Target, a putative monooxygenase: MTYLLQVDFKMNGPFGDEMAEAFTDLAKSINEEDGFMWKVWTENPETNEAGGIYMFETKETAEKYLNMHSKRLSGFGVTDLNAKIFAINSKLTAINKGPIN

Starting binder, a nanobody (VHH): EVQLVESGGGVVQPGGSLRLSCAASGFTHIPLFMYWYRQAAGIERELIASITIVYVTNYVDSVKGRFTISRDNSENTMYLQMNSLRAEDTGLYYCTARKIKFDPEGSTSTDYWGQGTLVTVSS

The predicted pose of the binder on its target:
Amino acid sequence: MTYLLQVDFKMNGPFGDEMAEAFTDLAKSINEEDGFMWKVWTENPETNEAGGIYMFETKETAEKYLNMHSKRLSGFGVTDLNAKIFAINSKLTAINKGPIN
Amino acid sequence: EVQLVESGGGVVQPGGSLRLSCAASGFTHIPLFMYWYRQAAGIERELIASITIVYVTNYVDSVKGRFTISRDNSENTMYLQMNSLRAEDTGLYYCTARKIKFDPEGSTSTDYWGQGTLVTVSS
Repeated sequence: MTYLLQVDFKMNGPFGDEMAEAFTDLAKSINEEDGFMWKVWTENPETNEAGGIYMFETKETAEKYLNMHSKRLSGFGVTDLNAKIFAINSKLTAINKGPIN
Repeated sequence: EVQLVESGGGVVQPGGSLRLSCAASGFTHIPLFMYWYRQAAGIERELIASITIVYVTNYVDSVKGRFTISRDNSENTMYLQMNSLRAEDTGLYYCTARKIKFDPEGSTSTDYWGQGTLVTVSS
């Protein structure tokens, strides 16, 4: 059963292409994390927020990643970190063609 | 080859201002952390200011309100605006950048140092 990790936090920048340039190495490293399937990077420069939606193969791998990444984000100086881990409702997600495999 | 080149040091009277620059080159991507250190004669290097890739800054108490660290990620350059300079600010100022290598178990870091730029606050 796959699990979704959603994360958001306050960040004054960078956003857009500057965010992509700043975090390309971090993005590549996430591909090597245990149980990692995919990530959507999210941003809202109007509210000074950033984050991501991640899919992991198991709850345990999502929790392992979140524990490490929250410490890393704290080291960057981001604030107001919100994170939640959800199981996927496979039947409903399939109806809407969500990427659960 | 990673290189950090400081500039902007010089001689200034007490109460004056200087702006230091640190040009970084050879990084594949901009550094996640950059720092200013200073070293007065006979004293160990002191971290005085830091700035993260997300523009979060920190200062030691002795420079708060007088110094401002900033960075221009498009030019890969860090700055230190120094105002209300005092005799005790005299020293060699170093730029430092921290490169992070990310891996599945966490991250490892390597610090790079410039050669320093001399600031002299004359009486």

The site on the target combines helix and loop. One helical stretch runs from Glu18 to Glu32, mixing acidic residues such as Asp25 with nonpolar Ala22, Phe23 and Leu26, and another supplies Arg72, Gly75 and Phe76. Loops add Met11, Gly13, Pro14, Glu33, Gly77 and Val78.

None of these binders has been made or assayed, so all structures and outcomes are computed. Numbering is sequential along each chain and follows no antibody scheme. Substitutions are always in the binder, and each mutant is built on and compared with the template, the best design so far.

The first mutant pairs Y55H with V56L in CDR2. The starting binder cannot be placed reliably on the target, so neither old residue has contacts to report. The variant's predicted binding underperforms the template's. Its placement is just as uncertain, which leaves the decline without a structural explanation, and the starting sequence stays.

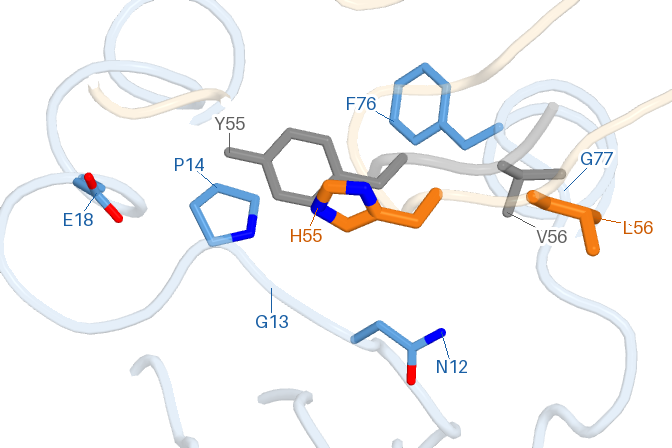
Y55H and V56L, with old side chains in gray, new ones in orange, and target residues including Pro14, Glu18 and Gly77 in blue. These views use one predicted model apiece and draw its polar contacts as dashes; the description keeps to bonds found in a majority of the models.

S107D puts a carboxylate in place of a CDR3 serine, which likewise has no assignable partner. It seems to enhance predicted affinity greatly. The binder now takes a definite position, with its Asp107 forming a salt bridge to target Arg72. That charge pair probably anchors CDR3 against the helix, and this mutant becomes the template.

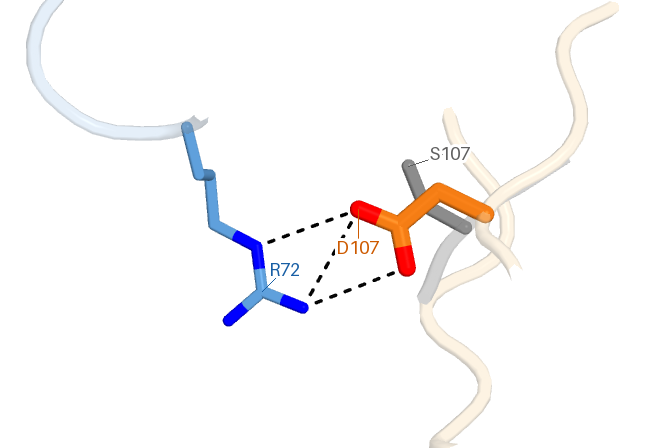
S107D, shown with target Arg72.

T52E and Y55L come together in CDR2. Binder Thr52 lies against target Phe76 and hydrogen-bonds to its backbone, while binder Tyr55 rests on target Gly13 and Pro14 and hydrogen-bonds to Glu18. The predicted binding outlook is negative. Glu52 finds no lasting partner, and Leu55 shifts to target Asn12. Binder Val56 also leaves target Gly77, and binder Asn73 loses a hydrogen bond to target Glu18. A long, charged side chain may fit poorly where threonine meets the backbone, but either substitution could be responsible.

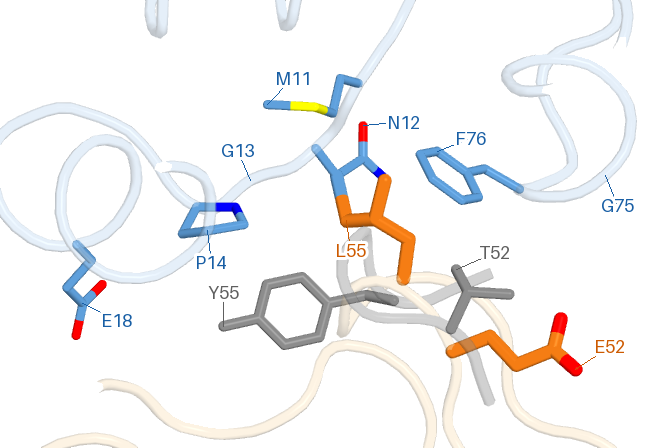
T52E and Y55L, with target Asn12, Gly13, Pro14, Glu18 and Phe76.

D107Q replaces the binder aspartate that pairs with target Arg72 with a longer, neutral amide. The computed call is far worse. The binder no longer has a well-defined position on the target. Glutamine can hydrogen-bond but cannot form a salt bridge, so the lost charge, perhaps with the added length, is the likely cause.

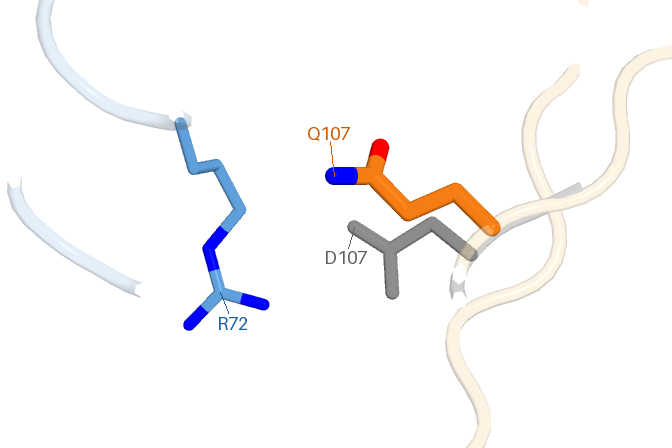
D107Q, shown with target Arg72.

The next mutant combines I30L in CDR1 with P104K in CDR3. Binder Ile30 only grazes target Glu21, and binder Pro104 sits against target Glu32 and Glu33. With both in place, the binder is predicted to roughly match the template. Leu30 holds no persistent contact, while Lys104 forms a salt bridge to target Asp34. The new charge pair may simply offset the lost proline packing, and neither substitution is kept.

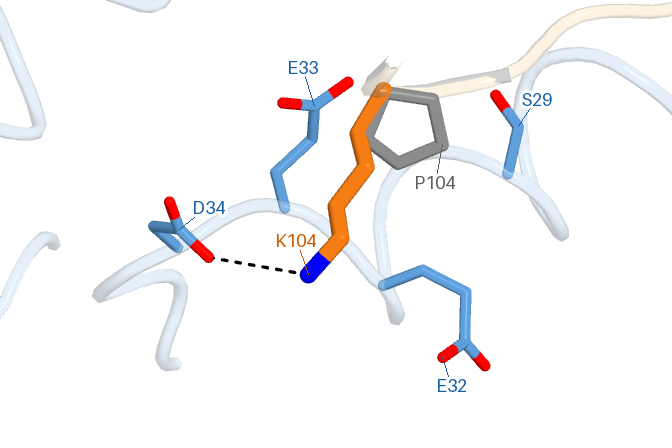
P104K, with target Ser29, Glu32, Glu33 and Asp34.

D107E keeps the charge that pairs with target Arg72 but lengthens the side chain by a methylene. Put simply, it is expected to make the binder stick less tightly. Glu107 has no stable partner, binder Phe102 comes away from target Asp25, and binder Pro104 from target Glu32. Charge alone appears insufficient: the shorter reach of aspartate probably lets the salt bridge form while the rest of CDR3 stays seated.

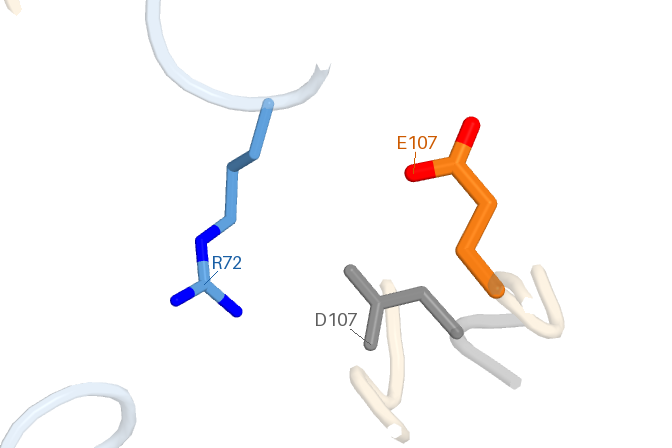
D107E, shown with target Arg72.

Y55F removes the hydroxyl from the binder tyrosine that covers target Gly13 and Pro14 and hydrogen-bonds to Glu18. The variant's modelled binding parallels the template's. Phe55 still lies on target Gly13, though the other contacts go. This suggests that the ring, which can lie flat over a glycine, matters more than the hydrogen bond. The template keeps tyrosine.

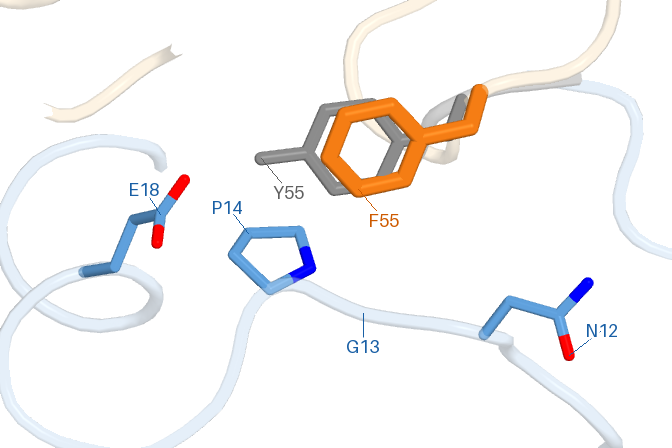
Y55F, with target Asn12, Gly13, Pro14 and Glu18.

V56L and P104S alter a CDR2 valine that contacts target Gly77 and the CDR3 proline beside target Glu32 and Glu33. Together they seem to diminish predicted affinity sharply, and no reliable binding arrangement remains. Leucine may be too long for the close approach to the glycine, or serine may loosen CDR3. Proline's earlier replacement at no net cost casts some suspicion on V56L, but the effects are not separated.

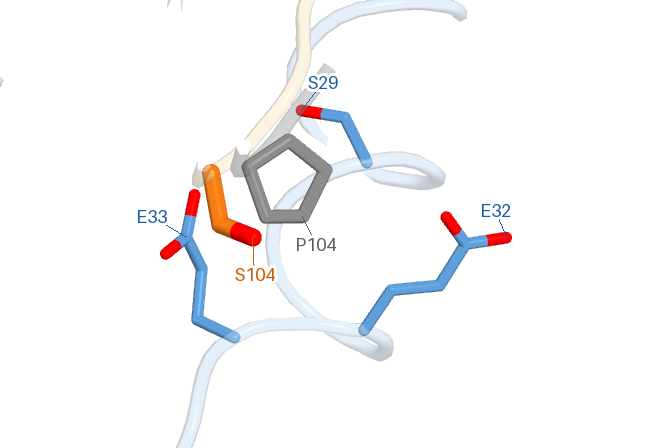
P104S, with target Ser29, Glu32 and Glu33.

I53F enlarges a CDR2 isoleucine that nestles against target Ala22 and Phe23. The computed binding outlook is strongly negative. The mutant cannot be positioned with any certainty, so its contacts are unknown. Both side chains are hydrophobic, which points to shape: a rigid phenyl ring probably does not fit the space that isoleucine fills.

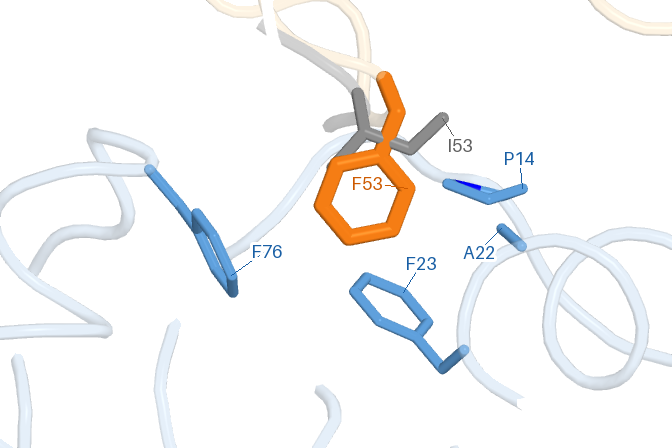
I53F laid onto the template's pose, with target Pro14, Ala22, Phe23 and Phe76.

T52D and D107T change both the binder threonine that bonds to the backbone of target Phe76 and the binder aspartate that pairs with target Arg72. The predicted call is far worse, and the complex loses its defined arrangement. Threonine at 107 cannot form the salt bridge, which could be explanation enough. Aspartate at 52 may add a penalty by bringing charge up to a nonpolar ring.

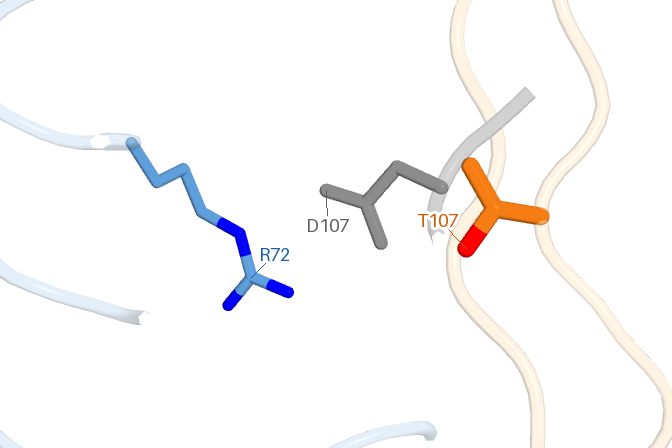
D107T laid onto the template's pose, with target Arg72.

V54I comes with D103S. In CDR2, Val54 contacts target Met11 and Phe76, while Asp103 in CDR3 has no consistent partner. With these in place, the binder is predicted to outperform the template. Ile54 meets the same nonpolar residues, and Ser103 brushes target Glu33. Isoleucine may fill the hydrophobic patch more fully, and removing a carboxylate may ease repulsion from an acidic part of the target. Neither can be credited alone, and both pass into the new template.

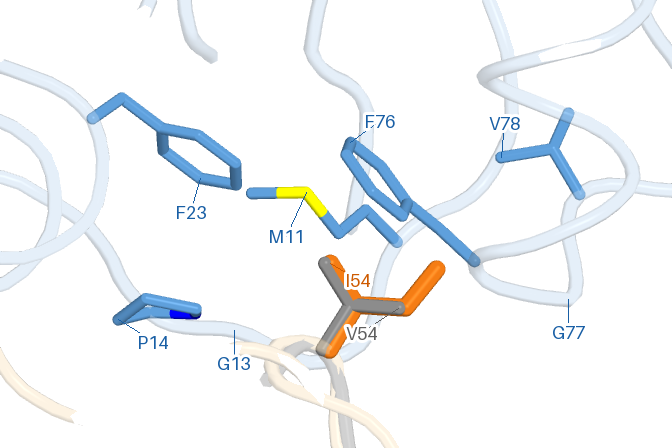
V54I, with target residues including Met11, Phe23 and Phe76.

Y55F is now made on this template, where binder Tyr55 again rests on target Gly13 and Pro14 and hydrogen-bonds to Glu18. In short, the binder is expected to stick about as before. Phe55 retains the packing on both loop residues without the hydrogen bond, further evidence that the hydroxyl is dispensable. The substitution is not carried forward.

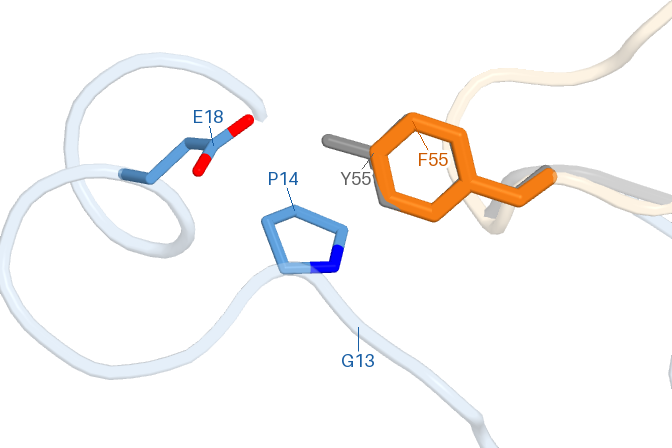
Y55F, with target Gly13, Pro14 and Glu18.

F102N puts a small polar amide in place of a CDR3 ring that touches target Asp25, Leu26, Ser29, Arg72 and Phe76. The variant's predicted binding falls far below the template's, and it has no dependable placement. Binder Phe102 spans both helical parts of the site, and asparagine probably lacks the size and nonpolar surface to do the same.

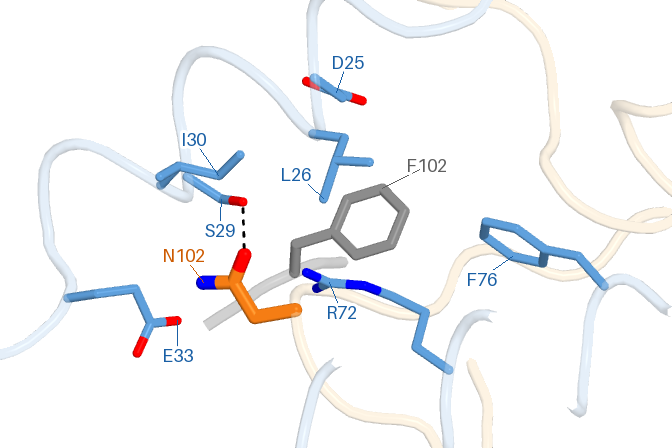
F102N, with target residues including Asp25, Leu26, Ser29, Arg72 and Phe76.

I54L moves the branch point of the binder side chain that lies on target Met11 and Phe76. It seems to leave predicted affinity intact. Leu54 keeps those partners and reaches target Phe23, while binder His29 gains a hydrogen bond to the backbone of target Glu21. The additions bring no evident benefit, so the patch appears to accept either isomer. Isoleucine stays.

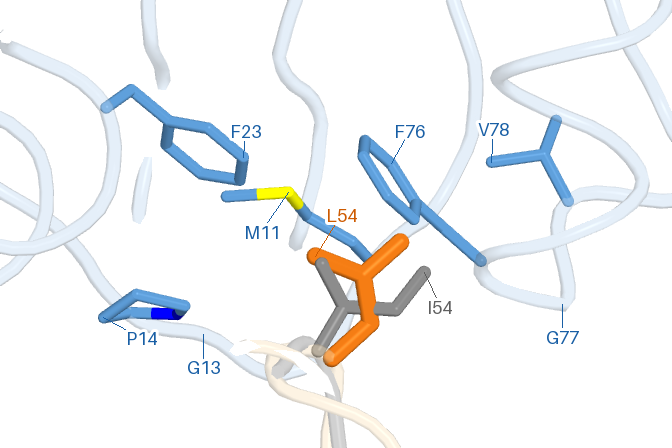
I54L, with target residues including Met11, Phe23 and Phe76.

P104A trims the binder proline that leans on target Glu32 and Glu33. The modelled binding outlook is neutral. Ala104 keeps contact with target Glu33 alone, suggesting that neither the rigid ring nor its contact with Glu32 is essential. The template is unchanged.

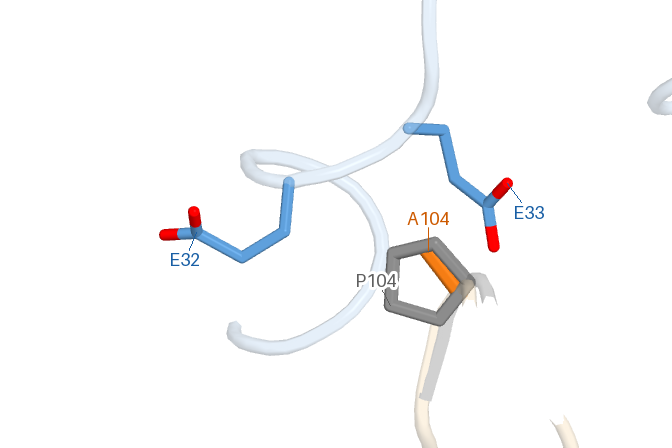
P104A, with target Glu32 and Glu33.

Y55M and P104Y replace the binder tyrosine at target Gly13, Pro14 and Glu18 and the binder proline at target Glu32 and Glu33. The computed call is worse. Tyr104 preserves the proline's contacts, but Met55 makes none that last. Elsewhere, binder Ile53 picks up target Pro14, and binder His29 trades packing against target Asp25 for a hydrogen bond to the Glu21 backbone. Loss of the flat ring at 55 is the likelier cause, in line with the Y55L mutant, although neither substitution is tested alone.

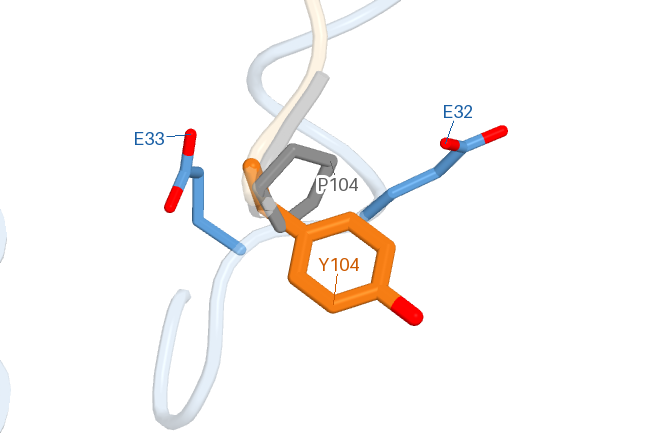
P104Y, with target Glu32 and Glu33.

L32D swaps a CDR1 leucine that lies against target Phe76 for a short, acidic residue. With L32D in place, the binder outperforms the template in predicted binding. Asp32 only skims Phe76, but binder Ile53 now packs against that ring and binder Lys99 forms a salt bridge to target Asp25. The benefit looks indirect, perhaps because the neighbouring loops settle differently around the aspartate. This mutant becomes the template.

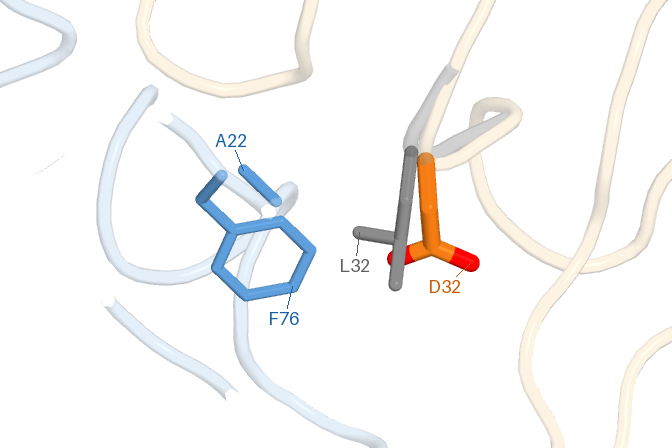
L32D, with target Ala22 and Phe76.

H29N changes a CDR1 histidine that contacts target Thr24 and Asp25 and hydrogen-bonds to the latter. Put simply, the binder is predicted to hold on much as before. Asn29 makes only glancing contact with target Glu21 and Asp25, so the histidine's interactions seem to contribute little net binding. The template retains His29.

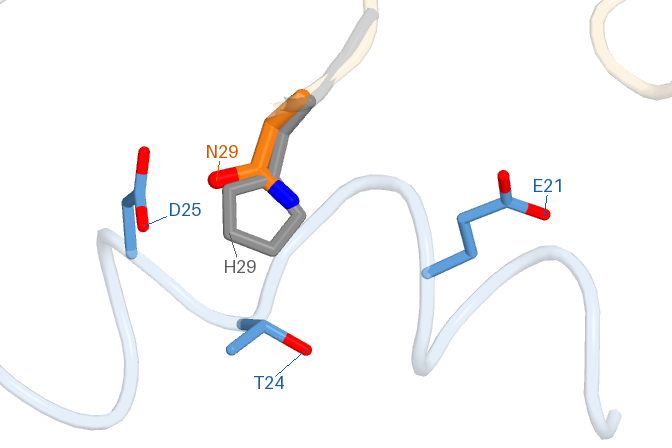
H29N, with target Glu21, Thr24 and Asp25.

D32W is paired with F102Q. Binder Asp32 scarcely reaches target Phe76, whereas binder Phe102 lies against target Asp25, Leu26, Arg72 and Phe76. The variant's computed binding underperforms the template's. Trp32 hydrogen-bonds to the backbone of target Ala22 and contacts Phe23, Leu26, Arg72 and Phe76, while Gln102 meets target Leu26 and Ser29. Binder Lys99 loses its salt bridge to target Asp25, and binder Pro104 leaves target Glu33. Tryptophan may partly cover the surface that phenylalanine vacates, which could explain a milder decline than with F102N, but the pair does not establish this.

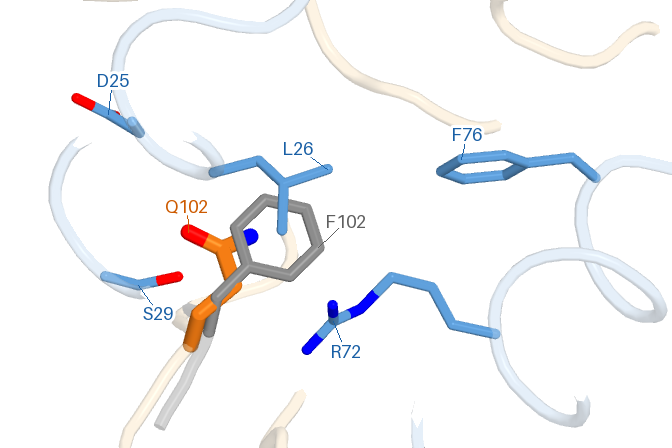
F102Q, with target Asp25, Leu26, Ser29, Arg72 and Phe76.

The best design overall carries L32D, V54I, D103S and S107D. It is predicted to bind far better than the starting nanobody, through a confidently modelled interface.

Its sequence: EVQLVESGGGVVQPGGSLRLSCAASGFTHIPDFMYWYRQAAGIERELIASITIIYVTNYVDSVKGRFTISRDNSENTMYLQMNSLRAEDTGLYYCTARKIKFSPEGDTSTDYWGQGTLVTVSS

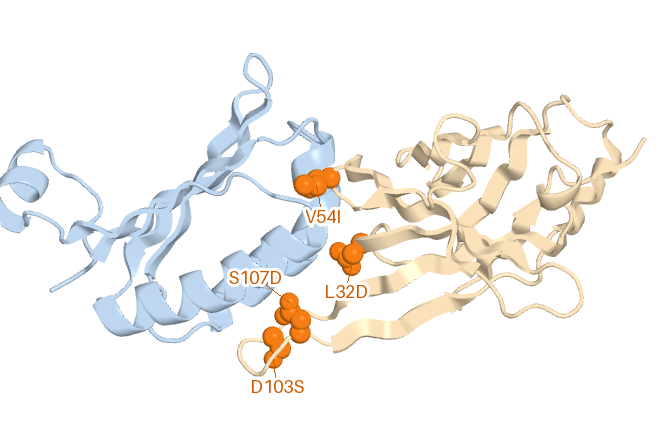
The whole final complex, with the target in pale blue, the binder in pale orange, and side chains that differ from the start as orange spheres.

Against this target, the predictions favor a well-fitted hydrophobic contact around target Phe76, supported by precisely placed charges. In CDR3, they favor aspartate at 107 to pair with target Arg72, and phenylalanine at 102 to span target Leu26 and Phe76. In CDR1, aspartate at 32 is preferred to leucine, and comes with a salt bridge from binder Lys99 to target Asp25.

In CDR2, they favor isoleucine at 53 against target Ala22 and Phe23, isoleucine or leucine at 54 against target Met11 and Phe76, and tyrosine or phenylalanine at 55 over target Gly13 and Pro14. The gain with the larger residue at 54 is seen only together with serine at binder position 103. Binder Thr52, on the backbone of target Phe76, and binder Val56, on target Gly77, are best retained, though that evidence comes only from double mutants.

Binder positions 29, 30 and 104 appear more forgiving. The predictions argue against neutralizing or lengthening the binder's Asp107, putting a polar amide at 102, or enlarging Ile53 to phenylalanine. With less certainty, they also disfavor an acid at 52, a nonaromatic side chain at 55 and leucine at 56.